The starting design is a 112-residue nanobody that sits against a mostly helical face of 2-iminobutanoate/2-iminopropanoate deaminase from Atribacterota. All structures and outcomes here are computed, and none has been confirmed by experiment.

Target sequence: MDSIQVVVAGPKNVPYSGALYAGDFIYVSGQVPLDESKQVVGEDIETQTTFVLEKIETLLAKAGANLNHIVKTTVFLTDMKNFSKMNEAYGKKFKDIYPCRSCIEVGQLPAPVLIEIEAIAYFPKK

Starting nanobody: EVQLVESGGGLVQAGGSLRLSCVASGIDVSMFSIAWYRQPPGNERDWVATIAFFLIDYADSVKGRFTVSRDNAKNTLYLQMNSLEPEDTATYYCWDINNDIWGQGTLVTVSS

A model of the two together, with the target as the first chain:
């Protein structure tokens, strides 16, 4: 029996899912601030962070979960000088308990963007 | 304090249109993420659309036919439903995603 469920399929012809439900957890692939037309949403880190978290929020919503179920994020930045402004936008999206987090600077992301975020949510089946 | 009230449901023939409203109170909705869900008779709730500050997204089954929008001055969200089909028959809910607050729903019946 397959205990892993696809919540959101990945883009066509790529080897990853958008989100998977396994056990009590939802695993959300790294989201970048590209819209459906592959255009970058926002020129600044605040807008890009907000949009990425909205994408994660929408993926979780398809399973009936929300950002407050997130227990872990990993934040990838192309420039650590953006850390403080990223934190301001990121912090506005969580109301009670902040997720555990790693934040690192990377050499390159798969698109000309400032940020990528992946997440793990705790969402037991009812 | 936070309340969501859906309205605008009713009976409509296939191919017709309806506009649903979701009136929010107790909060300023300019920054909130709201989803539309629907529950067909005898079935589980299905996600229909999300509207957030920067993001609007739709289920594949409604893309091109349904449009979400927001009127911040009226604290109101809209779901414009065009080219309605009998399988669109459902109770439609709006959901304040991060506060986990649901409206009571409005029934849409699409007759063939």
């Amino acid at each position: 029996m397959d205990s892993i469920q696809v919540v959101v399929a990945g883009p066509k012809n790529v080897p990853y899912s958008g989100a998977l439900y396994a056990g009590d957890f939802i695993y959300v692939s790294g989201q970048v601030p590209l819209d459906e037309s592959k255009q970058v949403v926002g020129e600044d880190i605040e807008t890009q962070t907000t949009f990425v978290l909205e994408k994660i929020e929408t993926l979780l919503a398809k399973a009936g979960a929300n950002l407050n179920h997130i227990v872990k994020t990993t934040v990838f930045l192309t420039d650590m000088k953006n850390f403080s402004k990223m934190n301001e936008a990121y912090g506005k999206k969580f109301k009670d308990i902040y997720p555990c987090r790693s934040c690192i600077e990377v050499g390159q992301l798969p698109a000309p963007v400032l940020i990528e975020i992946e997440a793990i949510a705790y969402f037991p089946k009812k | 304090e936070v309340q969501l009230v859906e309205s605008g449901g009713g009976l409509v023939q296939a191919g017709g249109s309806l506009r649903l409203s979701c009136v929010a109170s107790g909060i300023d909705v300019s920054m909130f993420s709201i989803a539309w869900y629907r529950q067909p008779p005898g079935n589980e709730r299905d996600w229909v659309a999300t509207i957030a500050f920067f993001l609007i997204d739709y289920a594949d089954s409604v893309k091109g036919r349904f449009t979400v929008s927001r009127d911040n001055a009226k604290n109101t969200l809209y779901l414009q439903m065009n080219s309605l089909e009998p399988e669109d028959t459902a109770t439609y809910y709006c959901w304040d995603i991060n506060n986990d607050i649901w409206g009571q729903g409005t029934l849409v019946t699409v007759s063939s």

Residues are numbered sequentially along each chain, without an antibody numbering scheme. In the nanobody's CDR2 loop, F54 and L55 lie against the target helix around F51, while the backbone of positions 53 to 55 hydrogen bonds to target E54. S33 in CDR1 and N98 in CDR3 both hydrogen bond to target E57. CDR3 also covers target A61 and the loop beyond it, and framework residues Y37 and W47 meet the end of the helix.

## Design 1: S33N, I97Q, N98F

S33N and N98F replace both hydrogen bond partners of target E57, and I97Q puts an amide where isoleucine rests on target E57, A61 and N66. Predicted affinity is far lower than for the starting design. No reliable pose emerges, so the loss of the bonds to E57 is only a plausible cause.

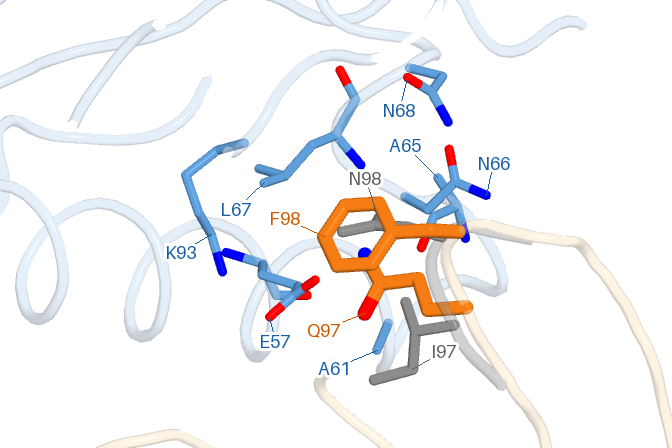
N98F and I97Q are laid onto the earlier pose near target E57, A61 and N66, with old side chains gray, new ones orange and target residues blue. Throughout, dashed lines are the polar contacts of just the one model drawn; only those that persist from model to model count as bonds in the text.

## Design 2: A52L, F53L, D100E

A52L enlarges an alanine touching target E54, F53L changes a residue that bonds to E54 through its backbone, and D100E lengthens one that grazes target N66. The combination is computed to be unfavorable. L52 reaches target E57 and E100 hydrogen bonds to N66, but the nanobody's W95 leaves target A61 and G64, and its K63 loses a salt bridge to target E36. The added bulk may shift how the nanobody sits.

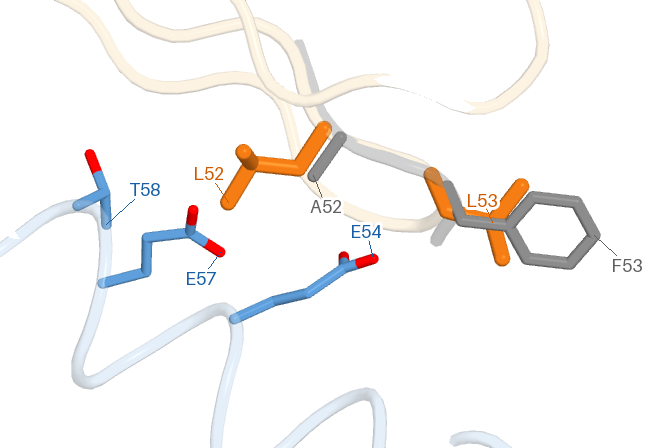
A52L and F53L are shown beside target E54, E57 and T58.

## Design 3: T50W, F54Y, L55F, I97A

T50W enlarges a nanobody residue resting on target T58, F54Y and L55F alter the pair around target F51, and I97A trims a contact with target A61. Together they are predicted to destabilize the complex severely, leaving its geometry uncertain. Crowding near T58 is one possibility, though no mutation can be singled out.

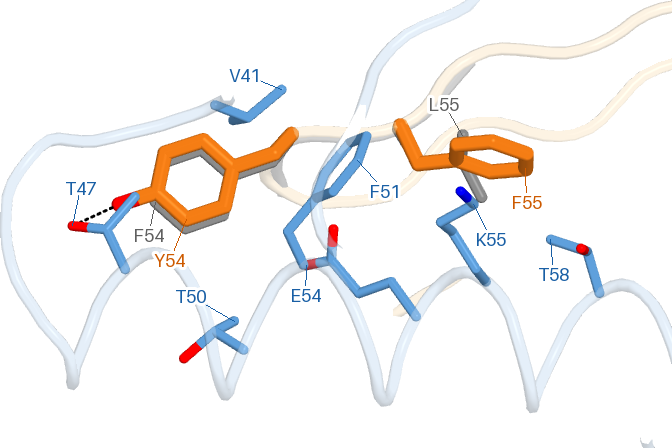
F54Y and L55F appear with target F51, E54, K55 and T58.

## Design 4: F54I, D57E, W95E

F54I replaces the ring lying on target T47, T50, F51 and E54. D57E lengthens the salt bridge partner of target K62, and W95E removes the tryptophan over target A61 and G64. Predicted affinity is essentially unchanged, and the starting design is kept. The first two substitutions preserve their contacts, while E95 finds no lasting partner. Either the two rings are dispensable, or gains and losses cancel.

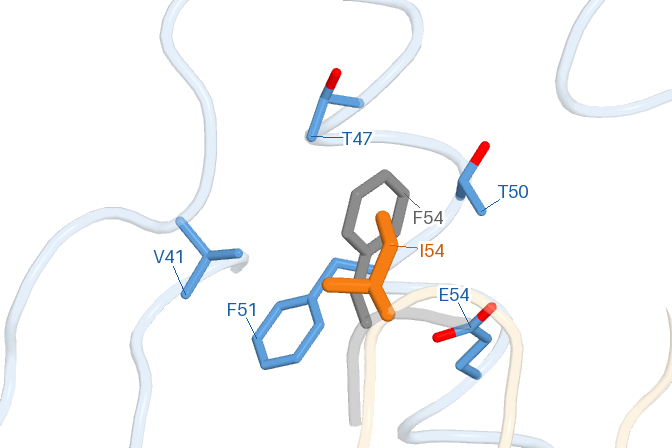
F54I is shown against target T47, T50, F51 and E54.

## Design 5: F54W

F54W alone places a larger ring where phenylalanine covers the patch around target F51. Predicted affinity is lower. Tryptophan keeps all the old partners and adds target V41, so the contacts do not explain the drop. Touching more of the target need not mean fitting it better.

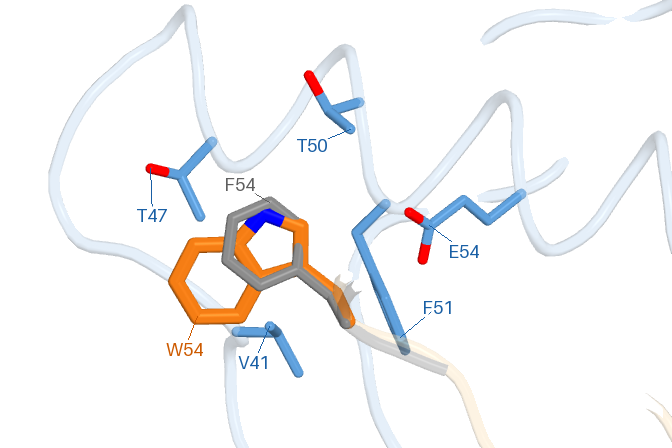
F54W appears with target V41, T47, T50 and F51.

## Design 6: S33P, F54L, L55F, D57N

S33P removes the hydroxyl bonded to target E57, F54L and L55F swap the side chains around target F51, and D57N neutralizes the partner of target K62. The set is computed to be highly unfavorable, with no dependable placement on the target. Giving up a hydrogen bond and a salt bridge could contribute, as could proline's constraint on the backbone.

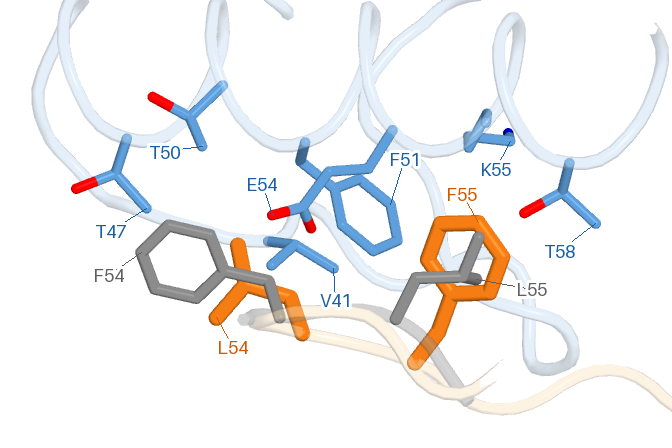
F54L and L55F are drawn beside target F51, E54 and K55.

## Design 7: A52Y

A52Y turns the methyl group against target E54 into a large aromatic side chain. This one mutation is predicted to destabilize the complex greatly. The new contacts cannot be read with confidence, but tyrosine probably lacks room where the CDR2 backbone runs so close to the helix.

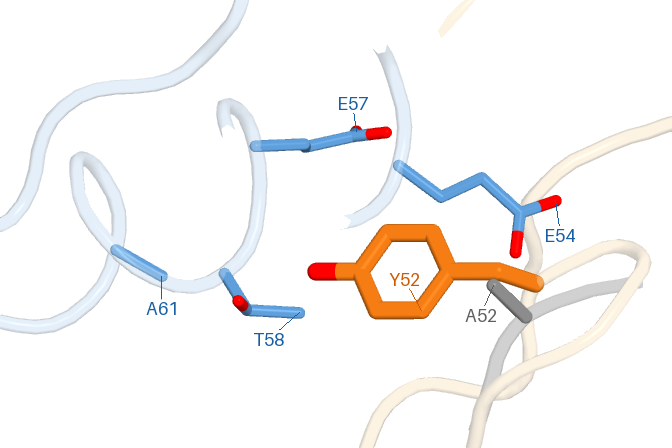
A52Y is shown with target E54, E57, T58 and A61.

## Design 8: S33E

S33E substitutes glutamate for the serine that hydrogen bonds to target E57. Predicted affinity falls sharply, and the nanobody has no well-defined position. A longer, negatively charged side chain would likely both crowd and repel the target's glutamate.

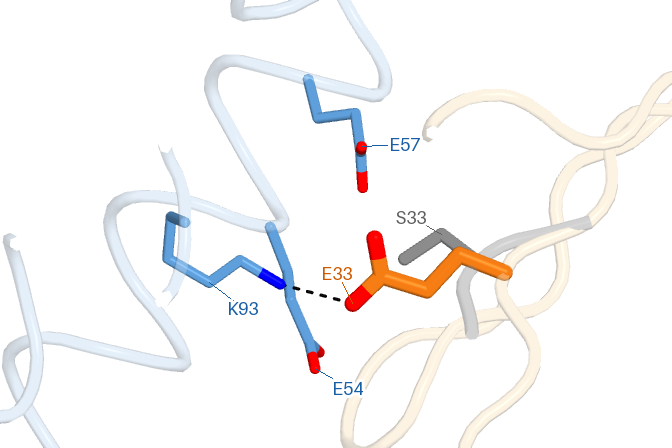
S33E appears near target E54, E57 and K93.

## Design 9: F53V, F54W, D57E, I97K

F53V and F54W alter two residues whose backbones hold target E54. D57E extends the partner of target K62, and I97K puts a charge where isoleucine meets target A61. The result is computed to be strongly unfavorable, without a trustworthy pose. F54W is already costly alone, and lysine may be poorly suited to replacing a nonpolar contact.

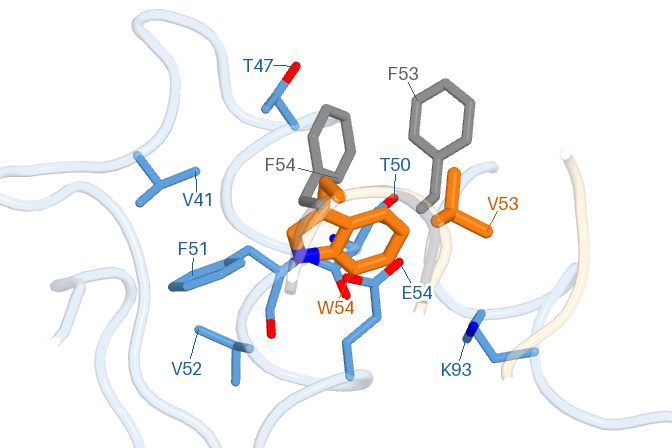
F54W and F53V are laid onto the earlier pose near target T50, F51 and E54.

## Design 10: F53H, F54Y, D100N

F53H changes a residue that meets target E54 only by a backbone bond, F54Y adds a hydroxyl to the ring on target F51, and D100N removes a charge skimming target N66. Predicted affinity is higher, making this the best design so far, and all three mutations carry forward.

Their contacts stay the same, while nanobody D57 slips off target T58, so the interface offers no clear explanation. More polar rings may suit partly exposed positions, or less negative charge may suit a glutamate-bearing surface.

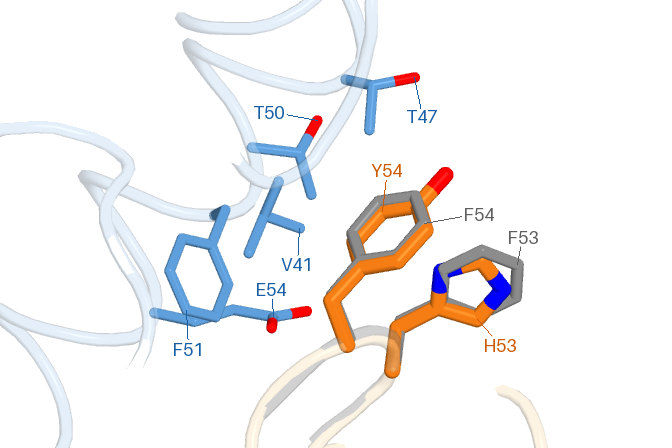
F54Y and F53H are shown with target T47, F51 and E54.

## Design 11: A52G, H53F, I97V, N98Y

Beside target E54, A52G removes a methyl group and H53F restores phenylalanine. I97V shortens the residue on target A61, and N98Y replaces the asparagine bonded to target E57, L67 and N68. Relative to design 10, this is predicted to destabilize the complex. G52 hardly reaches E54, V97 loses A61, and Y98 trades its hydrogen bonds for contact with target K93 and K95. Looser packing may be responsible.

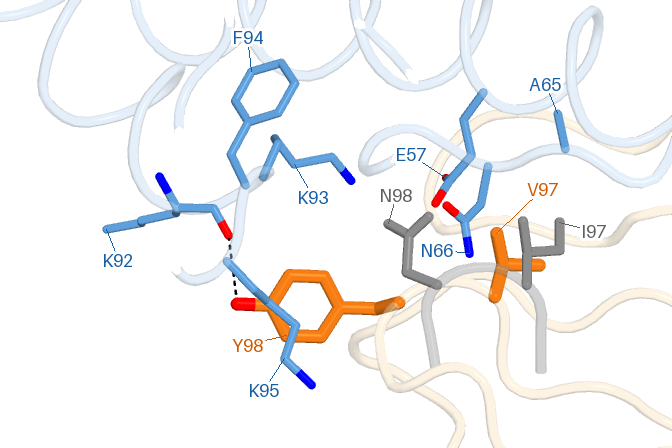
N98Y and I97V appear with target E57, N66, K93 and K95.

## Design 12: T50Q, H53R, Y54Q, I97S

T50Q changes the nanobody's threonine on target T58, and H53R adds a charge by target E54. Y54Q removes the ring on target F51, while I97S shrinks the residue on target A61. Predicted affinity is much lower. Q54 no longer touches target T47 or T50. S97 leaves A61 and bonds to target E57, while N98 loses its own bond there. The polar replacements probably give up useful nonpolar packing.

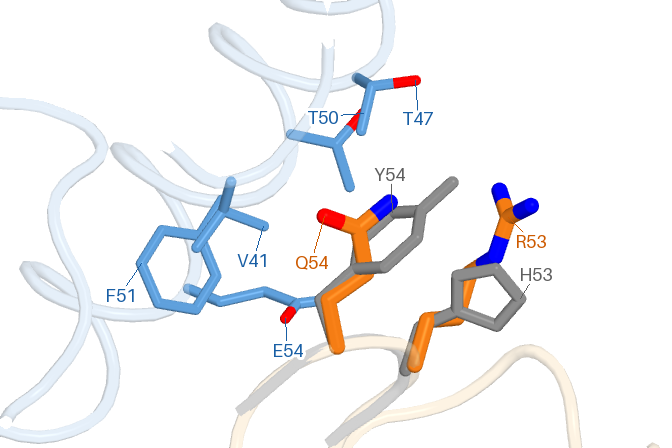
Y54Q and H53R are drawn with target T47, T50, F51 and E54.

## Design 13: S33Y, A52L, Y54F

S33Y and A52L enlarge the small residues facing target E57 and E54, and Y54F takes the hydroxyl off the ring on target F51. The trio is computed to be very unfavorable, and no convincing arrangement is found. Crowding at nanobody positions 33 and 52 would fit designs 7 and 8.

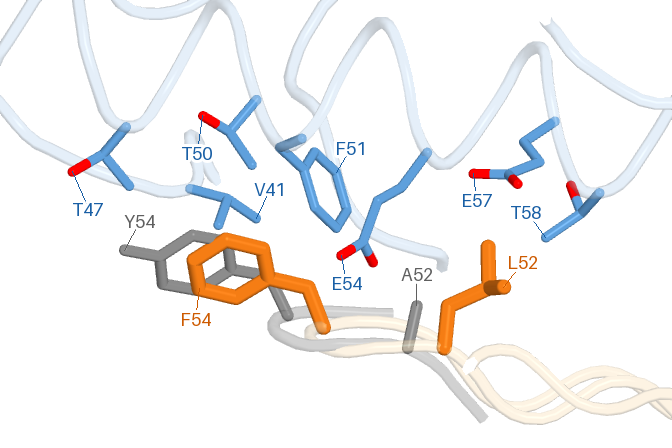
Y54F and A52L are shown near target F51, E54 and E57.

## Design 14: L55I

L55I moves the branch point of a side chain lying among target F51, E54, K55 and T58. The mutation is predicted to stabilize the complex and joins those of design 10 in the best design so far.

I55 keeps the same partners, but contacts shift elsewhere. The nanobody's Y54 gains target V41, its W95 gains target A65, and its Y37 bonds to the backbone of target G64, while W47 and I97 lose target T58 and E57, respectively. Branching closer to the backbone may subtly reseat the whole nanobody.

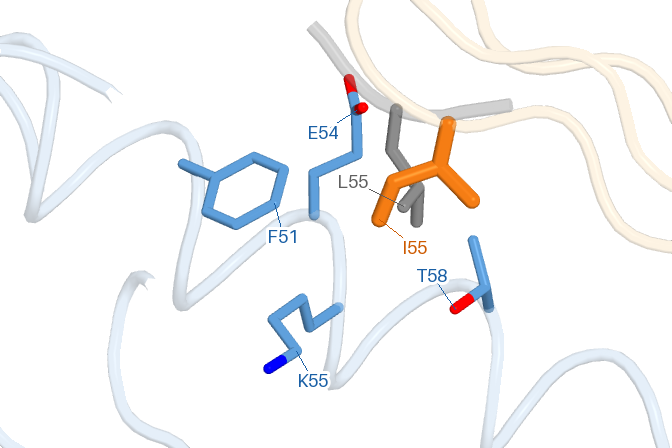
L55I appears among target F51, E54, K55 and T58.

## Design 15: A52G, Y54F, I55L, N98K

A52G strips the methyl group touching target E54, Y54F and I55L restore the original pair around target F51, and N98K replaces a hydrogen bond partner of target E57. Predicted affinity drops far below that of design 14. G52 makes little contact, and K98 turns from E57 toward target K92 and K95. The recently gained contacts with target V41, G64 and A65 also vanish, suggesting that several losses add up.

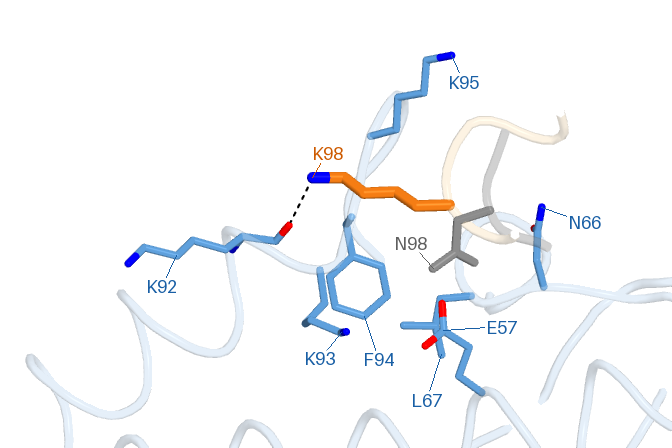
N98K is shown with target E57, K92 and K95.

## Design 16: S33T

S33T adds a methyl group to the serine bonded to target E57. It is computed to be strongly unfavorable. T33 keeps the bond and also presses against E57, but nanobody N98 loses its hydrogen bonds to target L67 and N68 and forms one to target K95. The extra bulk seems to disturb how this version of CDR3 sits.

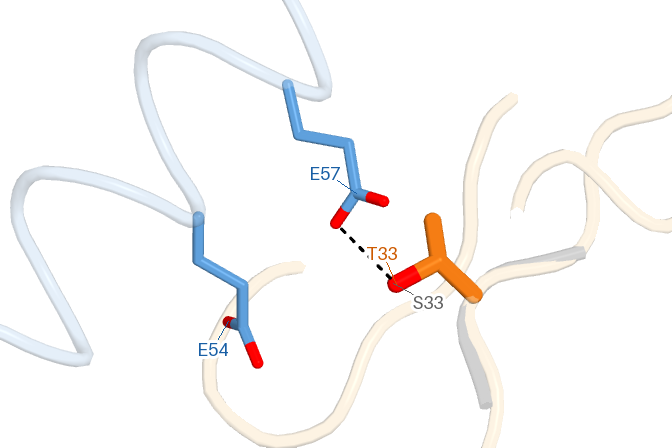
S33T is drawn beside target E54 and E57.

## Design 17: S33T, I34M, I97V, N98Y

S33T again changes the serine at target E57, now alongside I34M, at a position with no stable target contact. I97V shortens the residue on target A61 and N66, and N98Y replaces the asparagine bonded to target E57, L67 and N68. Predicted affinity is higher than for design 14, and all four mutations enter the best design so far.

T33 bonds to and rests on E57, V97 touches E57, A61 and N66, and M34 stays out of the interface. Y98 makes backbone bonds to N66 and N68 and lies against target K93 and K95, whose long carbon chains suit an aromatic ring. Since S33T is unfavorable alone, threonine may work only once position 98 stops sharing E57, although a contribution from M34 cannot be excluded.

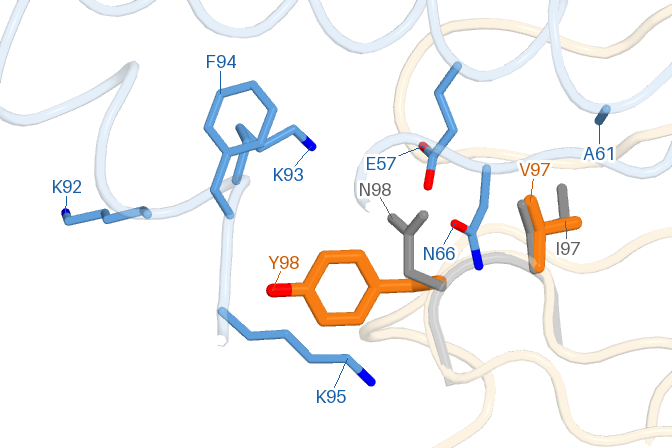
N98Y and I97V are shown with target A61, N66, K93 and K95.

## Design 18: T33K, A52N, Y98N

T33K puts lysine in place of the threonine on target E57, A52N enlarges the alanine on target E54, and Y98N removes the ring on target K93 and K95. These mutations are predicted to destabilize the complex heavily, and the pose is unresolved. Lysine's charge complements E57, but size may matter more at positions 33 and 52.

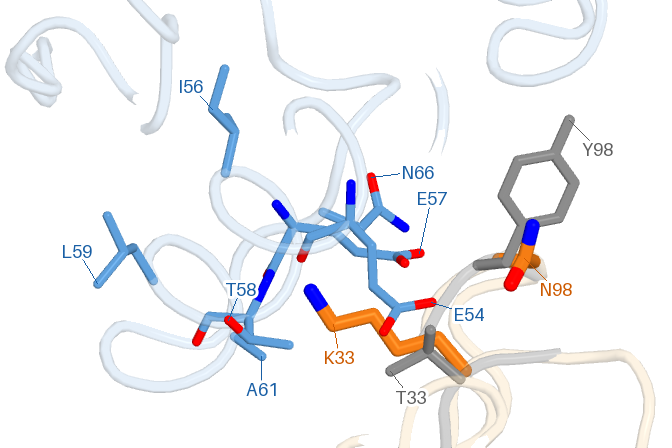
Y98N and T33K are laid onto the earlier pose near target E54, E57 and N66.

## What this target wants

Design 17 is the best overall, with far higher predicted affinity than the start and a confidently modelled interface. It carries S33T, I34M, F53H, F54Y, L55I, I97V, N98Y and D100N.

Final nanobody: EVQLVESGGGLVQAGGSLRLSCVASGIDVSMFTMAWYRQPPGNERDWVATIAHYIIDYADSVKGRFTVSRDNAKNTLYLQMNSLEPEDTATYYCWDVYNNIWGQGTLVTVSS

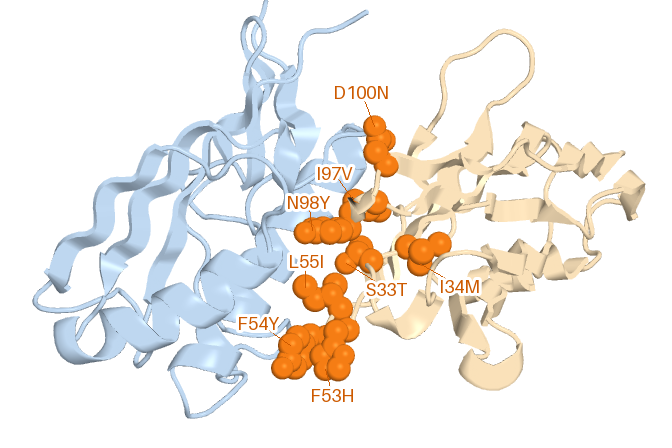
The final complex shows the target in pale blue and the nanobody in pale orange, with side chains that differ from the start as orange spheres.

The predictions favor a CDR2 whose backbone holds target E54 while its side chains cover the patch around target F51. That means alanine at nanobody position 52, isoleucine over leucine at 55, and a largely nonpolar side chain at 54. Tyrosine fills that role alongside H53, although isoleucine is tolerated in one combination and tryptophan is unfavorable.

At target E57, they favor a small hydroxyl-bearing residue at nanobody position 33, chosen together with CDR3: serine with I97 and N98, or threonine with M34, V97 and Y98. Position 97 appears to suit a branched nonpolar side chain, and position 98 one that lets the backbone bond to target N68. Around this core, the final nanobody keeps Y37 bonded to the target backbone near A61 and D57 paired with target K62, though neither is tested alone.

The predictions argue against large or charged residues at position 33 and against bulk at 52. Designs with glycine at 52, phenylalanine at 55 or a polar residue at 97 also fare poorly, but always in the company of other mutations, so those warnings are less certain.